The target is an Imm31 family immunity protein from Pseudomonadota, possibly a single domain of it.

Target sequence: MEYFERVKILSKDPNLSELDSREGVVIGFSETSASIWCAIYVDGKTWMIQENDLVRLGDKVDPQTIYPPSTA

Starting antibody Fv, with heavy (H:) and light (L:) chains numbered sequentially: VH: QVQLQESGPGLVKPSETLSLTCTVSGYSISNGYLWNWIRQPFGKGLEWMGYISNNGFEAFNPSLKNRVTISRDTSKNQFSLKLSSVTAADTAVYYCARDYGGPALAYWGQGTTVTVSS VL: DIQMTQSPSSLSASVGDRVTITCRASQDIYFNLNWYQQKPGKAPKLLIYYADRLQSGVPSRFSGSGSGTDYTFTISSLQPEDIATYFCQQYSISYSTFGGGTKLEIK

Here is the predicted structure of the unmutated complex.
């Protein structure tokens, strides 16, 4: 997994049921002794999802698509 | 409108456990985001303590290691901090905060002061 | 483990001055840096995220820049209401570190 990589969420976690089959963008990583967890940006929200529940879609997004410059 | 409010005892004895609760209104803690605790000793800088996610993933400041526990109660829309074996160095203002869809802390509680003293 | 060195620790400036505050990370942080304003007795307020993105409602006199290990926060024309302590924050989903803060006063 790489920063700003597009992914598809395939998760059976009941706490993530609304996200299953949705797409998101990798915005961070955290590693435990057992697994790698990714922070996934979906519709303006941050979700922590195990790497094994993610499918890489093969491309990246420009950071400006999720962190646009503010316009006053 | 999302609001966060810290609550708990303002005075804790040395060697005991500091316990605080953040009550969230206007947003469900089970609906994404990272739910953080930050502290600030008087006249000093900010120290990130850790967070819990909506599904229970946790991350903690390595300097606080085995002393910190963060938990959630989704039925009350609350998340909580426990800091064990406190000393005078743990006297601080404690804040709860939520990220903004990237780990920038846009929503903060008012803060609550905890004093560690005999 | 990432250390953040924020400088200066304090400064005094006149209304209308350009003010610059810097943060240096112990390793490359890839624009993962935020800036906060904190007034006495209040929680920090987010001003800048992802190094240079202005938070909604923040005046345009505030700006951020930088890359790699070196990041800069600027107030283009200091106003009386800008008296505060300013903090940078490096963030990573696994942990976060704040800079030591800069206390800004008006002469």
């Amino acid at each position: 997994m790489e920063y700003f990589e597009r992914v598809k969420i395939l998760s059976k976690d009941p706490n993530l049921s609304e996200l299953d089959s949705r797409e998101g963008v990798v915005i961070g990583f955290s590693e435990t002794s057992a697994s790698i967890w990714c922070a996934i940006y979906v519709d303006g929200k941050t979700w922590m999802i195990q790497e094994n529940d993610l499918v890489r879609l093969g491309d990246k997004v420009d950071p400006q698509t999720i962190y646009p410059p503010s316009t006053a | 409108q999302v609001q966060l409010q810290e609550s708990g005892p303002g005075l804790v004895k040395p060697s005991e456990t500091l316990s605080l609760t953040c009550t969230v209104s206007g947003y469900s803690i089970s609906n994404g985001y990272l739910w953080n605790w930050i502290r600030q000793p008087f006249g000093k800088g900010l120290e990130w303590m850790g967070y819990i996610s909506n599904n229970g993933f946790e991350a903690f400041n390595p300097s606080l290691k085995n002393r910190v526990t963060i938990s959630r109660d989704t039925s009350k829309n609350q998340f909580s901090l426990k800091l064990s074996s406190v000393t005078a160095a743990d006297t601080a203002v404690y804040y709860c905060a939520r990220d903004y869809g990237g780990p920038a802390l846009a929503y903060w509680g008012q803060g609550t002061t905890v004093t560690v003293s005999s | 483990d990432i250390q953040m060195t924020q400088s200066p620790s304090s400064l005094s400036a006149s209304v209308g001055d350009r003010v610059t505050i810097t943060c240096r990370a112990s390793q490359d942080i890839y624009f993962n840096l935020n800036w906060y304003q904190q007034k006495p007795g209040k929680a920090p307020k987010l001003l800048i995220y992802y190094a240079d993105r202005l938070q909604s409602g923040v005046p345009s006199r505030f700006s951020g820049s930088g890359s790699g290990t070196d990041y800069t926060f600027t107030i283009s024309s200091l106003q009386p209401e800008d008296i505060a302590t300013y903090f940078c924050q490096q963030y990573s989903i696994s942990y976060s570190t704040f800079g030591g803060g800069t206390k800004l006063e008006i002469k």

All structures and binding effects described here are computed rather than measured.

The first trial, L:I93V, is predicted to weaken binding relative to the parent, the best design so far. In CDR-L3, isoleucine rests against target G28, F29, A39 and M48 (target residues carry no prefix). Valine, one carbon shorter, gains S30 but loses A39, which may account for the decline. Isoleucine stays.

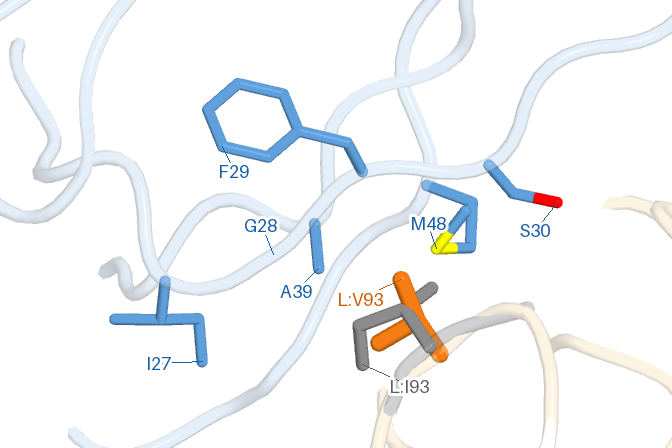
L:I93V beside G28, F29, S30, A39 and M48, with the old side chain gray, the new one orange and target residues blue. Dashes in these pictures mark polar contacts in a single prediction; the text counts only contacts that most of the models share.

L:Y50K is expected to weaken the complex greatly. The CDR-L2 tyrosine lies against F4, P63 and Y67, whereas the lysine variant cannot be placed reliably on the target. A flexible, charged chain is probably a poor substitute for a ring on this largely nonpolar patch, and tyrosine is retained.

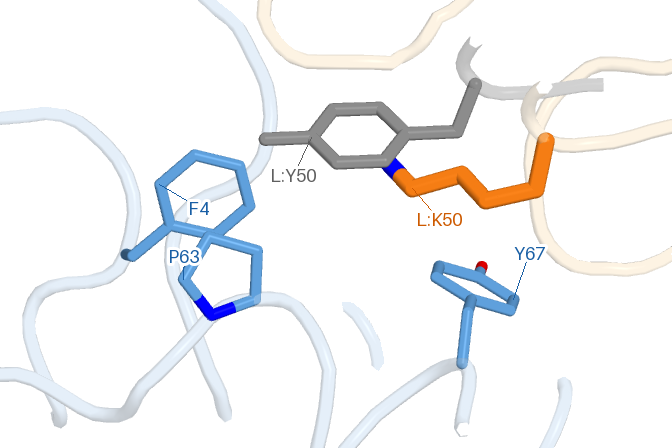
L:Y50K with target F4, P63 and Y67.

With H:N54W, the modelled association deteriorates sharply. The CDR-H2 asparagine sits against W47, and with tryptophan no dependable binding arrangement emerges. Although two indole rings can stack favorably, there may be too little room here for a second one.

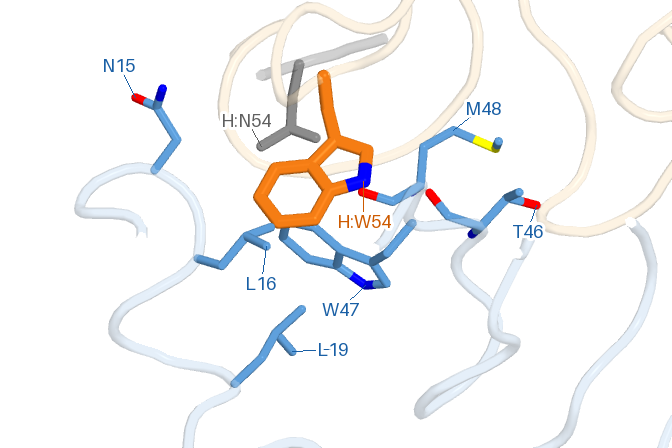
H:N54W overlaid on the parent's pose, near N15, W47 and M48.

With L:Q55H, the predicted hold on the target is essentially unchanged. This CDR-L2 glutamine only grazes S70, and histidine makes no persistent contact. The position appears too peripheral for the exchange to matter, and the parent stands.

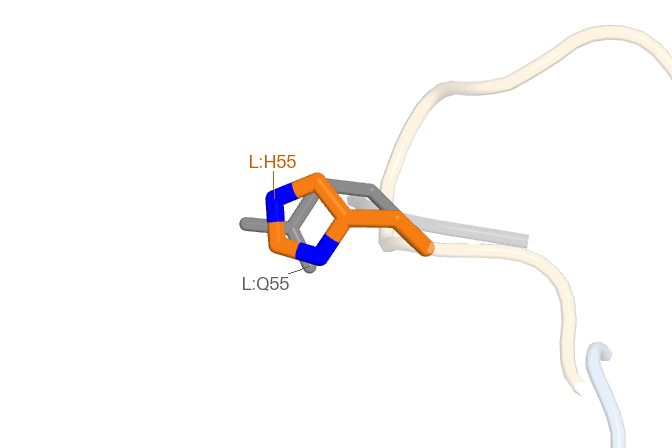
L:Q55H, with no target residue near enough to be drawn.

The H:P103V variant is computed to be a stronger binder than the parent. In CDR-H3, proline merely brushes Y67, while valine packs against it. Hydrogen bonds also appear elsewhere, from the H:G101 backbone to Y67, the L:D52 backbone to S70, and L:R53 to the P68 backbone. Valine offers a branched nonpolar surface, and removing the proline ring may let the loop settle more closely. This variant becomes the parent.

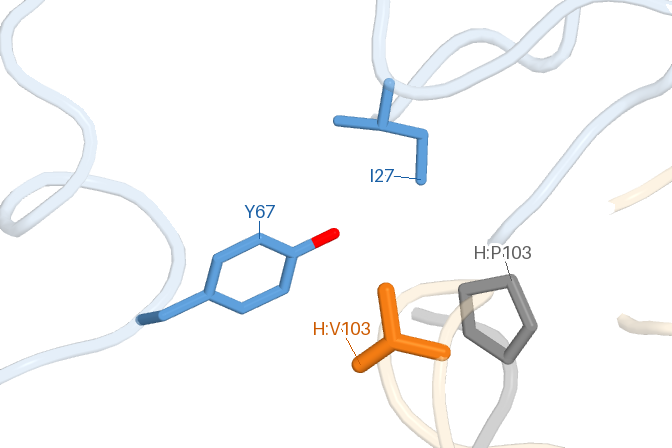
H:P103V with target I27 and Y67.

In this model, H:S53E appears to leave the binder much worse at binding. The small CDR-H2 serine fits against M48, but the glutamate variant has no credible pose. A longer, charged side chain is probably hard to accommodate beside the nonpolar methionine, and serine remains.

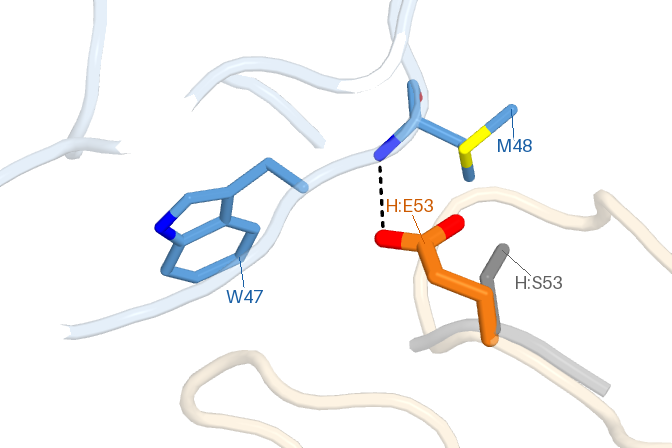
H:S53E with target W47 and M48.

The prediction for H:N55L is a large loss of binding. Also in CDR-H2, this asparagine contacts N15 and hydrogen-bonds to the M48 backbone. The leucine variant finds no well-defined position on the target. Leucine is similar in size but cannot make that bond, suggesting that the amide matters.

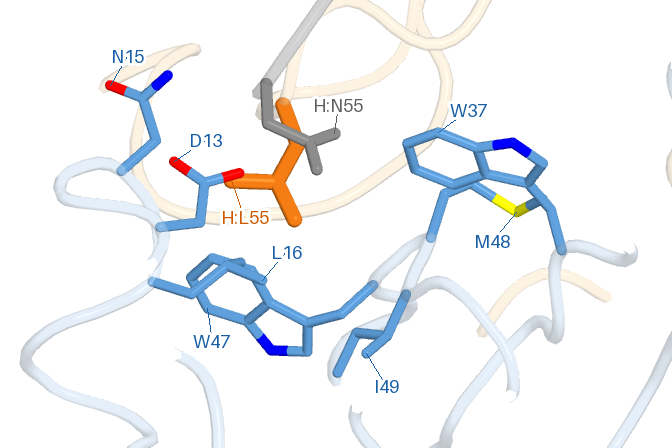
H:N55L superimposed on the parent's pose, near D13, N15, L16 and M48.

H:G32L is expected to destabilize the complex severely. The CDR-H1 glycine lightly touches T46 and W47, and leucine leaves the binding arrangement uncertain. Glycine may be needed because it permits a close approach to this target strand, or because it adopts backbone angles that other residues disfavor.

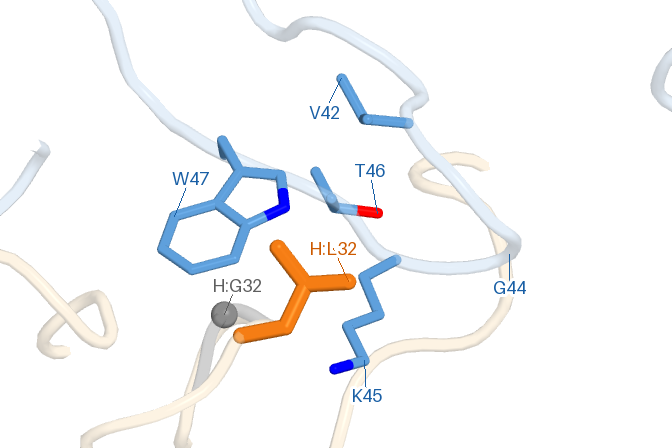
H:G32L placed on the parent's pose, near K45, T46 and W47.

With H:Y27D, the computed association improves. The CDR-H1 tyrosine leans on K45, whereas aspartate has no lasting target contact. Meanwhile, H:G32 gains a backbone-to-backbone hydrogen bond with T46. Removing the ring may let the loop pair better with the strand. Distant attraction to the positively charged K45 could also help, although no steady salt bridge is seen. The replacement is carried forward.

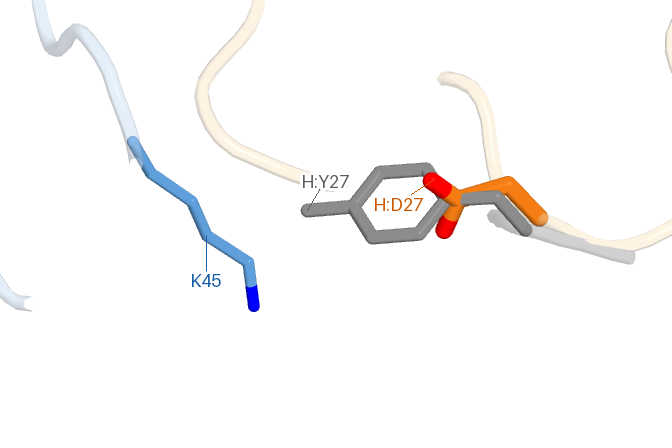
H:Y27D with target K45.

With H:G101L, the predicted grip on the target tightens. The CDR-H3 glycine already hydrogen-bonds to Y67 through its backbone. Leucine preserves that bond and adds side-chain packing against the same residue, plausibly burying more of its aromatic surface. This design is the new parent.

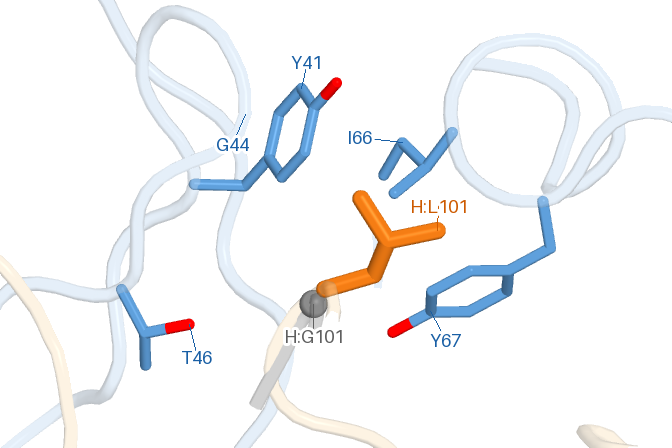
H:G101L with target Y41, I66 and Y67.

The H:F57W variant is modelled as a far weaker binder than the parent. In CDR-H2, phenylalanine and tryptophan both contact S30, T32, W37 and M48, but H:N55 loses its packing against L16. The larger double ring may disturb the neighboring loop, though the contacts alone hardly explain so large a decline. Phenylalanine is kept.

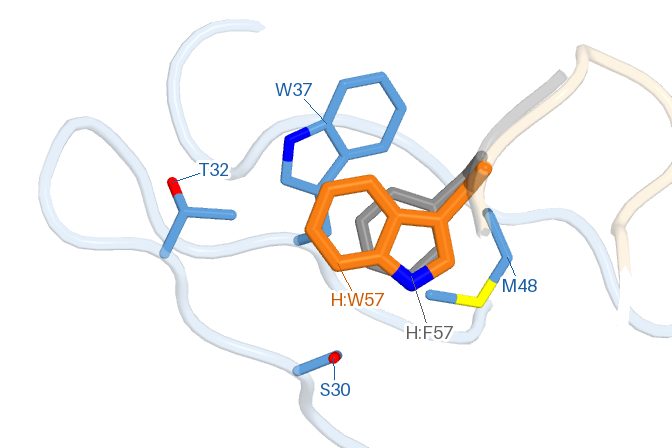
H:F57W with target S30, T32, W37 and M48.

In the model, L:I93V, now made on the current parent, appears to leave the binder no better or worse at binding. This time valine keeps all of isoleucine's partners: G28, F29, A39 and M48. Together with the first trial, this suggests that the shorter side chain suffices when it still reaches A39. Isoleucine remains.

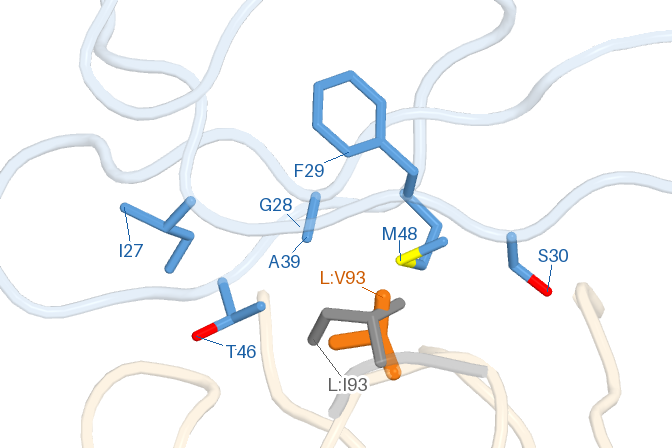
L:I93V with target G28, F29, A39 and M48.

H:N55K is predicted to weaken binding drastically. In this parent, asparagine hydrogen-bonds to D13 and the M48 backbone while resting against N15 and L16. Lysine contacts only N15, to which it hydrogen-bonds, and does not pair with the acidic D13. H:N54 picks up packing and a backbone bond with M48, but H:F57 loses T32. The leucine and lysine results together suggest that the site needs a short amide, with neither similar size nor polarity sufficient alone.

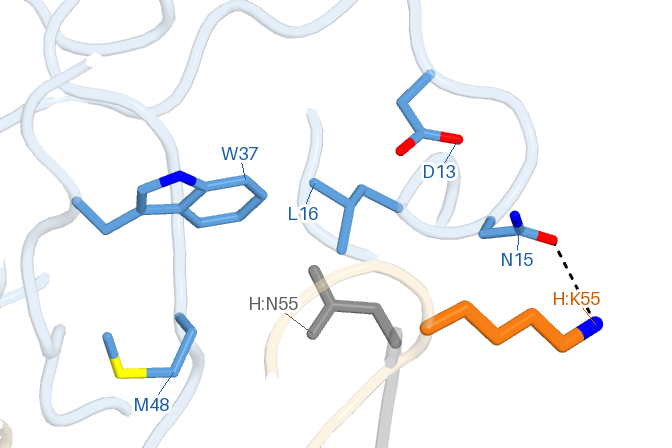
H:N55K with target D13, N15, L16 and M48.

H:G32N is expected to leave the complex far weaker. The glycine now shares a backbone hydrogen bond with T46, and the asparagine variant yields no trustworthy pose. Since a polar and a nonpolar replacement both fare badly, the likely constraint is space or backbone shape.

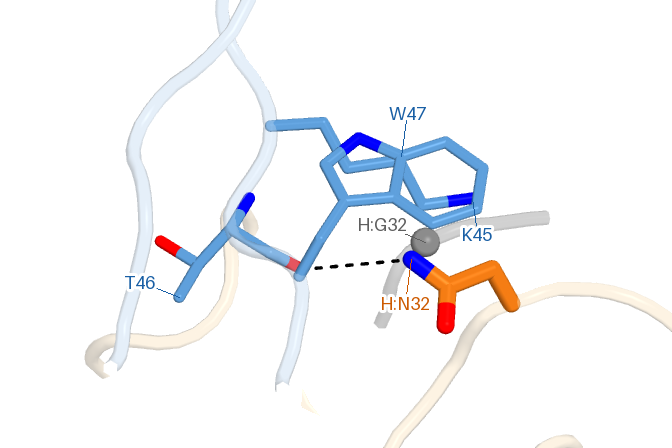
H:G32N with target K45, T46 and W47.

With H:F57Y, the modelled association seems to hold at about the same level. Tyrosine retains phenylalanine's contacts with S30, T32, W37 and M48 and adds a hydrogen bond to S30. That bond may only repay the cost of taking the hydroxyl out of water. A single ring evidently fits better than tryptophan's two, and the parent is unchanged.

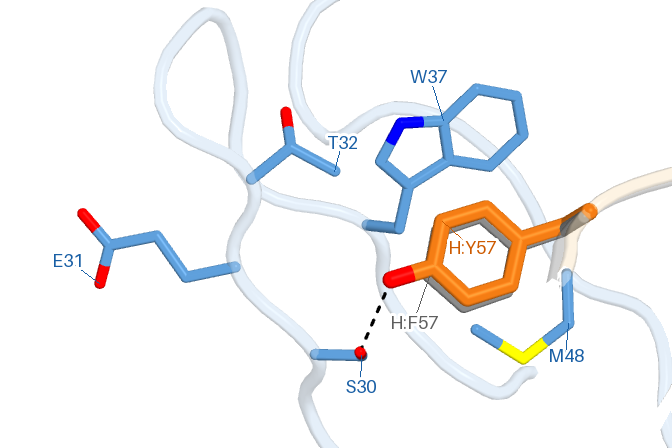
H:F57Y with target S30, T32, W37 and M48.

The best design overall is H:Y27D/H:G101L/H:P103V. It is predicted to bind far better than the starting antibody, with moderate confidence in the modelled interface.

Final sequences: VH: QVQLQESGPGLVKPSETLSLTCTVSGDSISNGYLWNWIRQPFGKGLEWMGYISNNGFEAFNPSLKNRVTISRDTSKNQFSLKLSSVTAADTAVYYCARDYLGVALAYWGQGTTVTVSS VL: DIQMTQSPSSLSASVGDRVTITCRASQDIYFNLNWYQQKPGKAPKLLIYYADRLQSGVPSRFSGSGSGTDYTFTISSLQPEDIATYFCQQYSISYSTFGGGTKLEIK

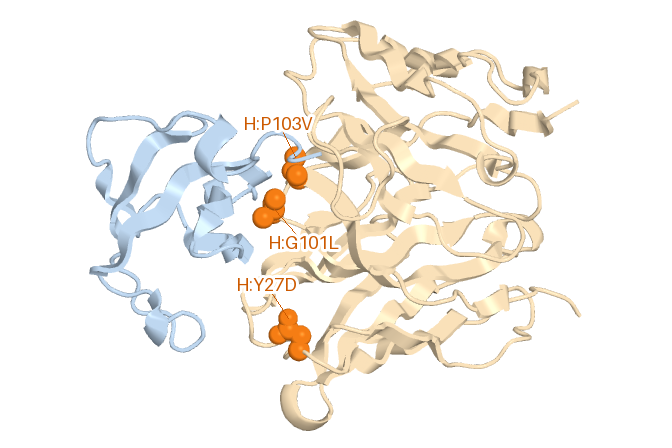
The final complex, with the target pale blue, the binder pale orange and side chains differing from the start as orange spheres.

The predictions favor a binder that surrounds target Y67 with nonpolar surface. Leucine at H:101 and valine at H:103 join L:Y49, L:Y50 and L:R53 there, and L:50 is better served by its aromatic ring than by lysine. Along the K45 to M48 strand, they favor a close approach, with glycine at H:32 and compact residues at H:53 and H:54. The backbones of H:G32, H:Y33 and H:G102 and the untested H:D99 hydrogen-bond to T46, while H:27 does better with aspartate than with a ring against K45.

Around M48, the preferred residues are asparagine at H:55, bonding to D13 and the M48 backbone, phenylalanine or tyrosine at H:57, and a branched nonpolar residue at L:93, where isoleucine is the safer choice. The changes to avoid, on these predictions, are adding a side chain at H:32, introducing charge at H:53 or L:50, losing the amide at H:55, and placing tryptophan at H:54 or H:57.